# Reshaping a nanobody against a bacterial single-stranded DNA-binding protein

The starting design was a nanobody modelled against a bacterial single-stranded DNA-binding protein, straddling a helix and the neighbouring strands. Every structure and outcome here was computed, and none was confirmed by experiment.

Target sequence: MFSQTFSIKERKKKVSEITIAGNLGQQPELRYAQSGKANVRLSVAVTTGRDDTKQTHWFEVKCWDTLAERMSELSKGTRVIVKGRMKEDSWETKDGQKRTKLCLYADEAGPSYRWEERGSVKQDNQAVQAVQRGFDSDQEPF

Starting nanobody: QVQLQESGGGLVQAGGSLRLSCAASGNTFRIYAMGWYRQAPGKEREFVAAINRIGQTSYADSVKGRFTISRDNAKNTVYLQMNSLKPEDTAVYYCASNSGEYWGQGTQVTVSS

Predicted starting complex, target first:
Amino acid sequence: MFSQTFSIKERKKKVSEITIAGNLGQQPELRYAQSGKANVRLSVAVTTGRDDTKQTHWFEVKCWDTLAERMSELSKGTRVIVKGRMKEDSWETKDGQKRTKLCLYADEAGPSYRWEERGSVKQDNQAVQAVQRGFDSDQEPF
Amino acid sequence: QVQLQESGGGLVQAGGSLRLSCAASGNTFRIYAMGWYRQAPGKEREFVAAINRIGQTSYADSVKGRFTISRDNAKNTVYLQMNSLKPEDTAVYYCASNSGEYWGQGTQVTVSS
């Protein structure tokens, strides 16, 4: 009854899941609710087609807790893969009008290395500090 | 496991300053973010500030402009510099990591009028 296998089957009873891969359109901004629950909203550009049929589709992705804390480390432009559930968020404006927005609530997410750009290593303070602290691959045993 | 230890709490007059420290030990490579929470008597614990591994910071509205969180990665330590303290800042301050996966014991901050 309490096996990990049974728990996995129960989660598969959800209606549908979607997986997207695309690039972050903005620097992720990690936020915390007053309760302390971490969250991040990602703007993900998914490009389809080629040449004159090229289209970009934007997904709003929401991540929570430690996933939010990890995904917020990524930079604008980073390619990501996200698996989750599409949900429609609803609210009312101050005028009393209803608004809705489709959001991908992430279950799994991470950087994708499919299109890693060669020779464009961008040095920043964190990369420079890591080099200055002696993160030298010659010291790793293999 | 990760252990968190706060220090730097105490009694201070309104308008004064205090600096809290939180040292992490154990499996610290599992820590993606560290932060501060507080709980006043009879109130729910509330978020104060957090910082992630790349130095992005977040603050509760009630402390923006007065409190500053910082991190020393070499020491696995985060700091909360509290300036312009008010009596309503009186609480037990807790260090936490990874959205509350690990908690410290708490340190009392008392701001007298």

Residues are numbered sequentially along each chain, without an antibody numbering scheme.

Along the helix, the binder's CDR1 residues Y32 and A33 rested against target R70 and E69, respectively. In CDR2, N52 hydrogen-bonded to target S72, I54 leaned on target E73, and R53 formed a salt bridge with that glutamate while lying near the like-charged target R70. In CDR3, N98 met target T66, and S99 touched target D65 and hydrogen-bonded to target E69.

On the strand side, the target's own Y32 was cradled by binder F47, A50 and S58. Binder Y37, Q56 and S58 hydrogen-bonded to the target backbone at G36, P28 and L30, respectively. Each mutant was compared with the parent sequence, meaning the best design at that point.

## 1. Q56L and S99R

Set against the parent sequence, the Q56L/S99R mutant was predicted to bind far less well. Leucine in CDR2 could not reproduce the glutamine's hydrogen bond to the backbone of target P28. In CDR3, arginine might seem a natural partner for target D65 and E69, but it may have been too long for the serine's niche. No reliable pose emerged to separate these possibilities, and neither swap was kept.

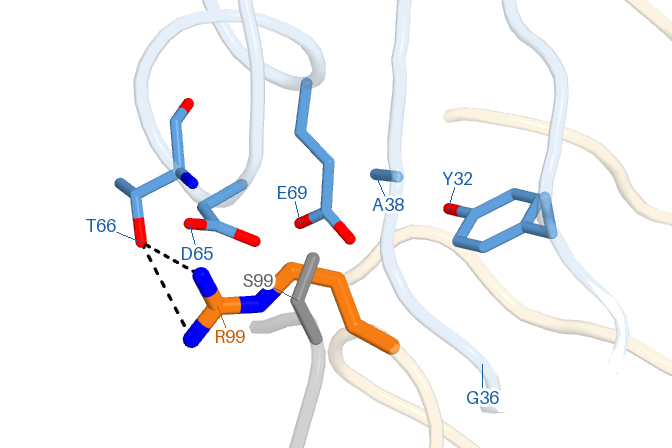
S99R near target Y32, G36, A38, D65, T66 and E69, with the old side chain gray, the new one orange and target residues blue. Dashes in these pictures mark polar contacts in a single prediction; the text counts only contacts that most of the models share.

## 2. A50S and S99N

A50S with S99N appeared strongly detrimental to predicted binding and was dropped. The CDR2 swap put a hydroxyl where a methyl group had met target Y32, while the CDR3 swap enlarged the serine that bonded to target E69. The mutant could not be placed with confidence, but one or both sites seemed sensitive even to modest changes.

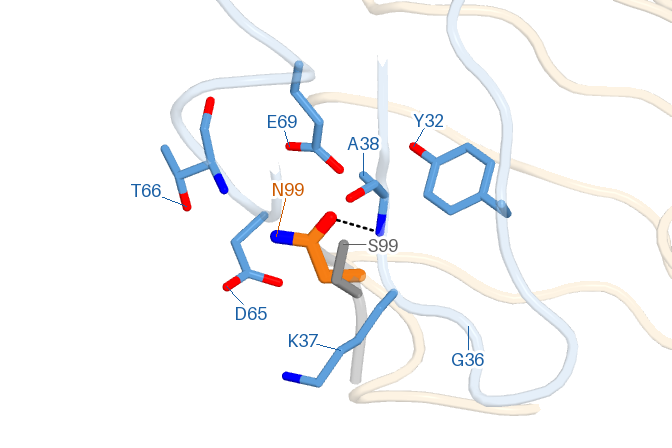
S99N among target Y32, G36, K37, A38, D65, T66 and E69.

## 3. A50V and Q56D

With A50V and Q56D, both in CDR2, the binder was expected to bind less tightly, so the parent sequence stood. Valine preserved the nonpolar character facing target Y32 but added a branch that may have crowded the ring. Aspartate, shorter than glutamine and lacking its hydrogen-bond donor, was probably a poor partner for the backbone of target P28. The binding geometry remained uncertain.

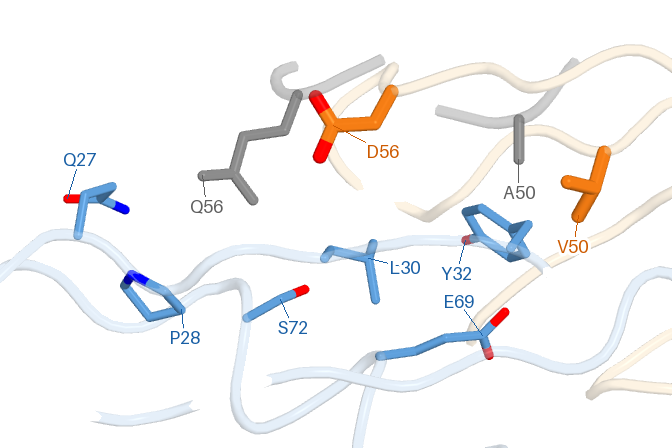
Q56D and A50V with target Q27, P28, L30, Y32, E69 and S72.

## 4. N52H and G55L

The N52H/G55L mutant was inferior to the parent sequence in modelled binding and was set aside. Within CDR2, N52 had hydrogen-bonded to target S72, whereas G55 had no lasting contact. A histidine ring may have missed the amide's bonding geometry, or losing glycine may have strained the turn, though there was no dependable pose to check.

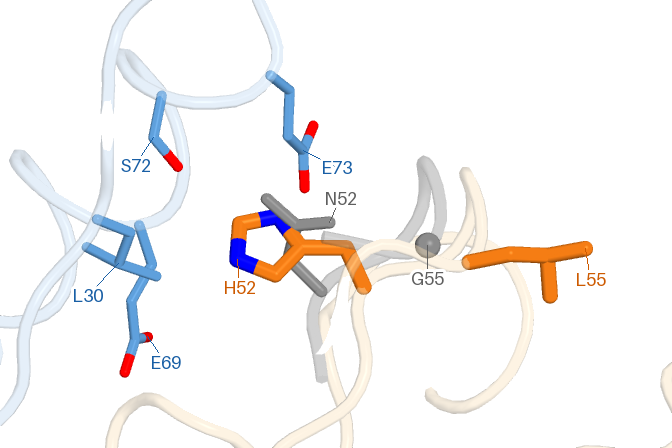
N52H and G55L beside target L30, E69, S72 and E73.

## 5. A33K and R53H

Together, A33K and R53H looked very damaging to computed binding, and both were discarded. Lysine offered a complementary charge to target E69, but needed much more room than the CDR1 alanine that had sat against it. Histidine, short and mostly neutral, was unlikely to maintain the CDR2 salt bridge to target E73. The mutant found no convincing orientation.

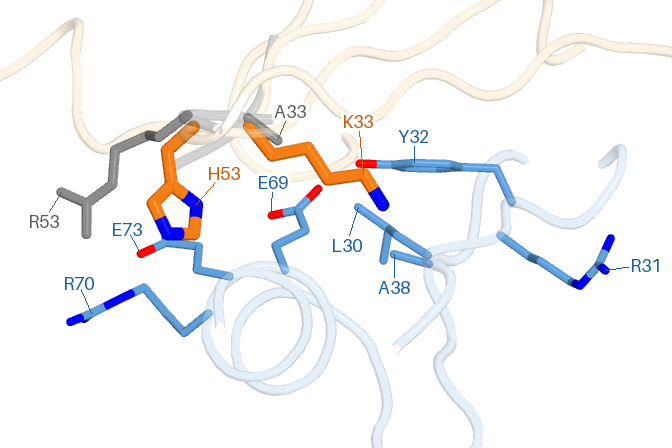
R53H and A33K, laid onto the parent's pose, with target L30, R31, Y32, A38, E69, R70 and E73.

## 6. Y32D and N98K

With Y32D and N98K, the binder was expected to bind much more weakly, and the parent sequence was retained. In CDR1, aspartate could in principle pair with target R70, but it gave up the broad aromatic face that had lain against that arginine. In CDR3, lysine replaced a compact amide beside target T66 with a long, charged chain. Without a trustworthy pose, neither could be singled out.

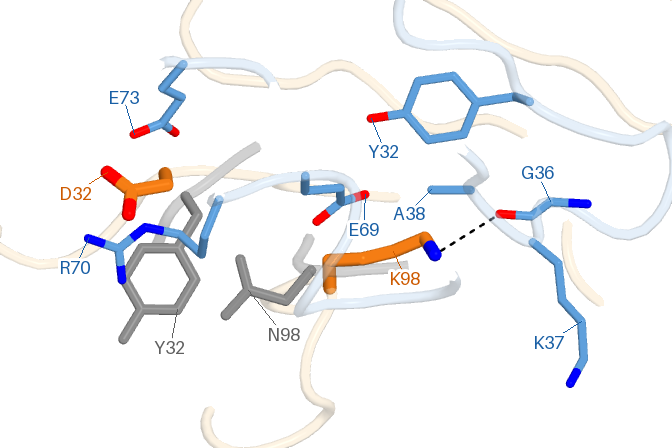
Binder swaps Y32D and N98K near target Y32, G36, K37, A38, E69, R70 and E73.

## 7. A33M and E101L

Compared with the parent sequence, the A33M/E101L mutant showed far poorer predicted binding and went no further. E101 in CDR3 had only grazed target T66, while A33 had sat directly against target E69. The complex was poorly defined, but a second setback involving a long side chain at binder position 33 suggested limited room there.

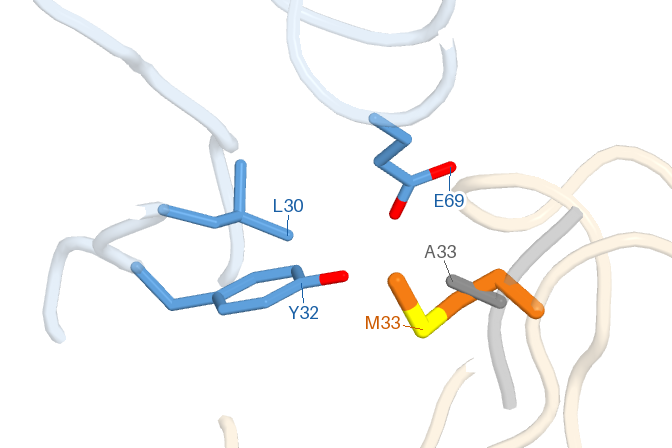
A33M facing target L30, Y32 and E69.

## 8. R30G and G100Q

R30G with G100Q appeared beneficial to predicted binding, and this mutant became the parent sequence. Position 30 in CDR1 made no persistent target contact before or after. In CDR3, however, glutamine reached where glycine could not, lying against target G36 and hydrogen-bonding to the backbone of target S35 and G36. An amide suits exposed backbone because it can both donate and accept hydrogen bonds. That offered a plausible explanation, although a contribution from R30G could not be excluded.

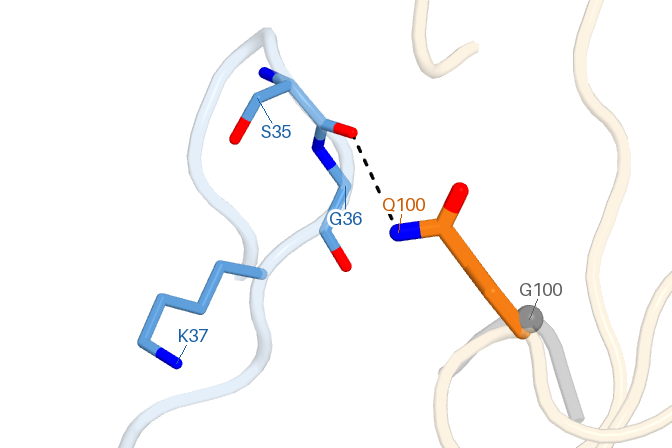
G100Q alongside target S35, G36 and K37.

## 9. A50I and R53G

With A50I and R53G, binding was expected to be far weaker, and the pair was rejected. Isoleucine brought branched bulk to the CDR2 position facing target Y32, and glycine removed the side chain that had paired with target E73. Any relief of repulsion from target R70 was apparently not enough to compensate, though the mutant's placement was unresolved.

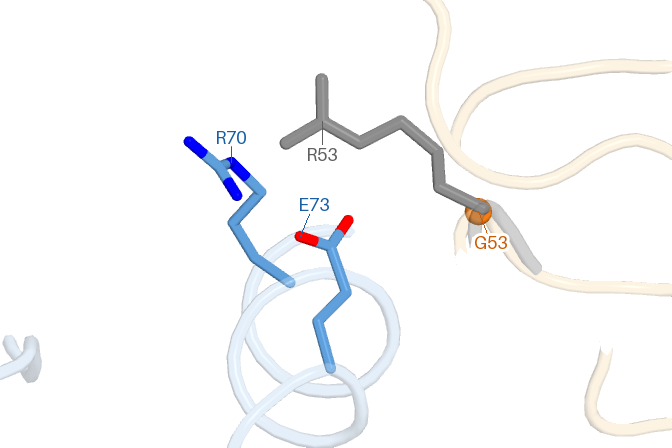
R53G, superimposed on the parent's pose, with target R70 and E73.

## 10. T57P and N98V

The T57P/N98V mutant fell far below the parent sequence in computed binding and was not kept. T57 in CDR2 had no regular partner, and N98 in CDR3 now only brushed target T66 and E69. Such light contacts did not explain the loss, and no clear pose emerged. Proline and valine both restrict the backbone, so altered loop shape was one possibility in this background.

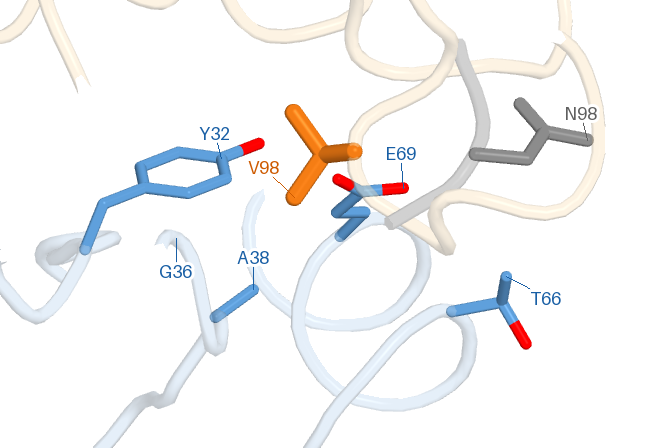
N98V, laid onto the parent's pose, near target Y32, G36, A38, T66 and E69.

## 11. F29S and N98V

F29S with N98V seemed highly detrimental to modelled binding, leaving the parent sequence unchanged. F29 in CDR1 had no sustained contact with the target, but a phenylalanine here often anchors the loop to the nanobody's core. Serine may have loosened that support, while valine removed the amide near target T66 and E69. Again, the binder could not be positioned reliably.

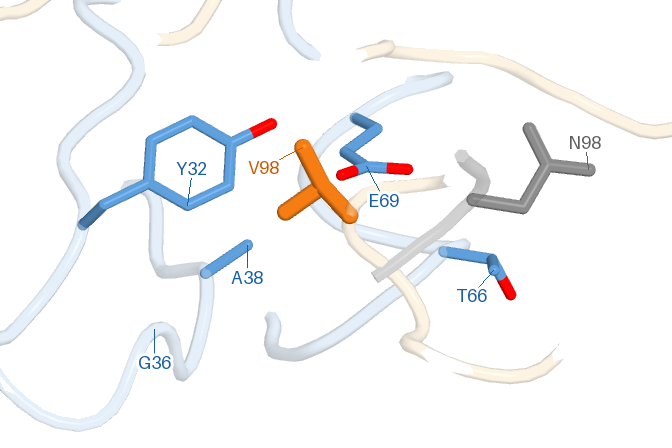
N98V from this mutant, overlaid on the parent's pose, with target Y32, G36, A38, T66 and E69.

## 12. N98V and E101G

With N98V and E101G in CDR3, the binder was expected to hold on much less tightly, so this mutant was dropped. V98 only skimmed target G36, and position 101 stayed out of steady contact. Binder S99 gained a hydrogen bond to target E69, but binder Y32 came away from target R70, and framework residues Y37 and F47 lost, respectively, a hydrogen bond and a packing contact with target G36. The cost may therefore have been spread across the interface.

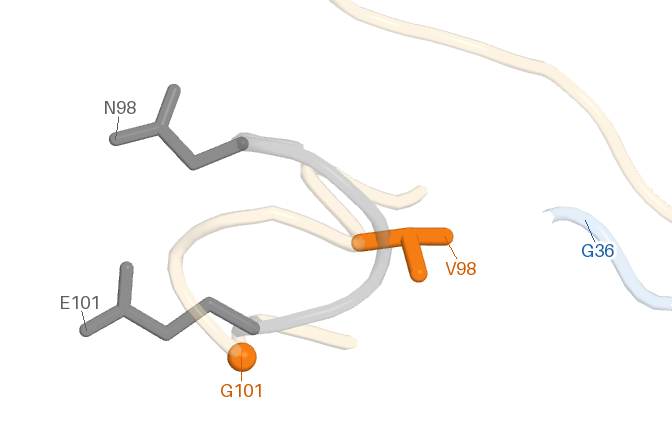
N98V and E101G with target G36, the parent binder laid onto the mutant's pose.

## 13. M34R and E101G

Set against the parent sequence, the M34R/E101G mutant was superior in predicted binding and took its place. Neither position 34 in CDR1 nor 101 in CDR3 engaged the target consistently, before or after, but the binder shifted. Its N98 gained a hydrogen bond to the backbone of target G36, its S99 one to target E69, and its Q100 one to target T66. In exchange, binder Y37 lost its hydrogen bond to target G36, F47 its packing there, and R53 its packing against target E73, although the salt bridge survived.

The benefit thus seemed indirect, perhaps a reseating of CDR3. Neither swap was tested alone, and E101G had just featured in a losing pair.

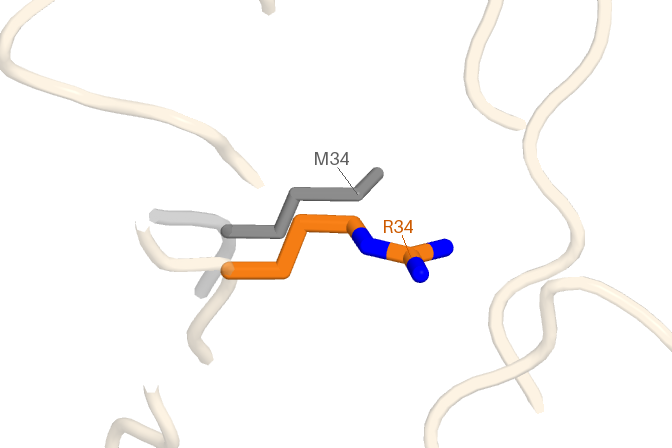
M34R, with no target residue close enough to be drawn.

## 14. T57P and N98V in the new background

This time T57P with N98V appeared inconsequential for predicted binding, and the parent sequence stayed. Proline, like threonine, had no stable target contact, while valine traded the hydrogen bond to target G36 for a glancing touch. Binder E46 and Q56 lost their hydrogen bonds to target Q34 and P28, and binder R53 regained its packing against target E73, perhaps offsetting the losses. The same pair had been very costly before M34R and E101G arrived, so its effect depended on the surrounding sequence.

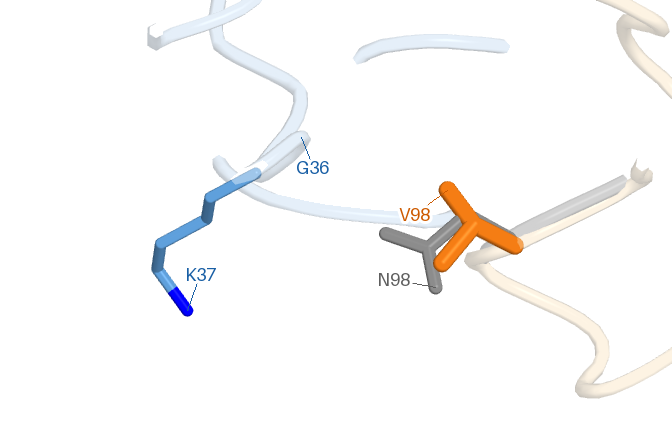
N98V next to target G36 and K37.

## 15. F29S and I54K

With F29S and I54K, the binder was expected to bind less tightly, and neither swap was carried forward. Locally, the CDR2 lysine looked attractive: it kept isoleucine's contact with target E73 and added hydrogen bonds to that residue's backbone and to target S75. But the pose moved. Although binder Y37 recovered its bond to target G36, N98 lost its own, and Q100 let go of target T66 and E69. Those CDR3 losses may have outweighed the gains. Position 29 remained out of regular contact, yet F29S could have contributed through loop shape.

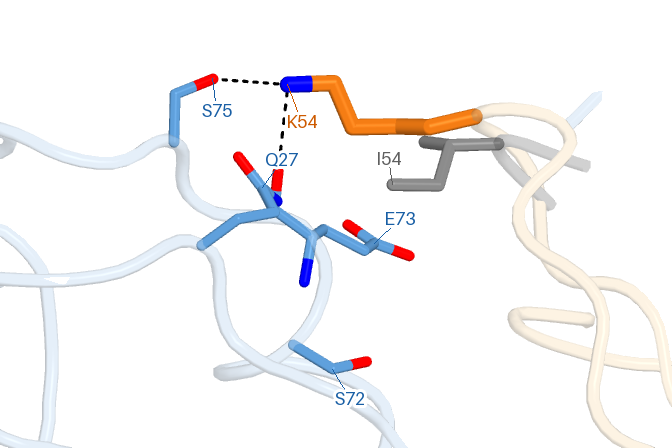
I54K with target Q27, S72, E73 and S75.

## 16. A50F and S99D

The A50F/S99D mutant was far inferior to the parent sequence in computed binding and was discarded. Phenylalanine might have stacked on target Y32, but probably lacked room in a space occupied by alanine. Aspartate put a negative charge where the CDR3 serine had nestled against target D65 and E69, inviting repulsion. Both explanations remained inferences, since no credible pose was obtained.

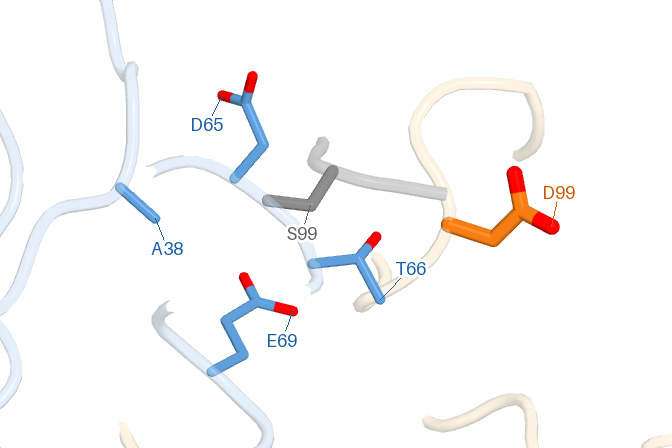
S99D, laid onto the parent's pose, among target A38, D65, T66 and E69.

## What this target wanted from a binder

The best design was mutant 13, carrying R30G, M34R, G100Q and E101G. It was predicted to bind far better than the start, with moderate confidence in the modelled interface.

Final nanobody: QVQLQESGGGLVQAGGSLRLSCAASGNTFGIYARGWYRQAPGKEREFVAAINRIGQTSYADSVKGRFTISRDNAKNTVYLQMNSLKPEDTAVYYCASNSQGYWGQGTQVTVSS

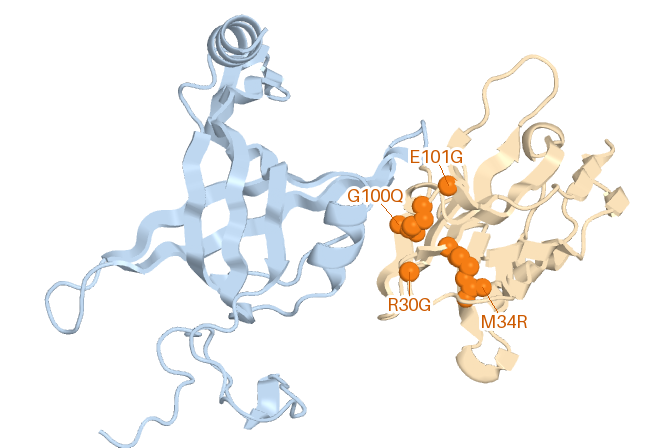
The final complex, with the target pale blue, the binder pale orange and side chains that differ from the start as orange spheres.

The predictions favored neutral, polar side chains in CDR3: N98 bonding to the backbone of target G36, a small S99 against target D65, T66 and E69, and Q100 reaching target T66 and E69. Of these, N98 was replaceable in the final background. Along the helix, they favored an aromatic binder Y32 against target T66 and R70, a small A33 against target E69, and a positive R53 with a nonpolar I54 at target E73. On the strand side, binder F47, a small A50 and S58 enclosed target Y32. Binder E46 and F47 also held target Q34, while Y37 met target G36 and Q56 bonded to the backbone of target P28.

The predictions argued against enlarging binder positions 33, 50 or 99, or giving up R53, even where the replacement looked chemically complementary. Because swaps always came in pairs, these were recurring patterns rather than isolated effects. The favored designs left those side chains alone and extended the hydrogen bonding of CDR3.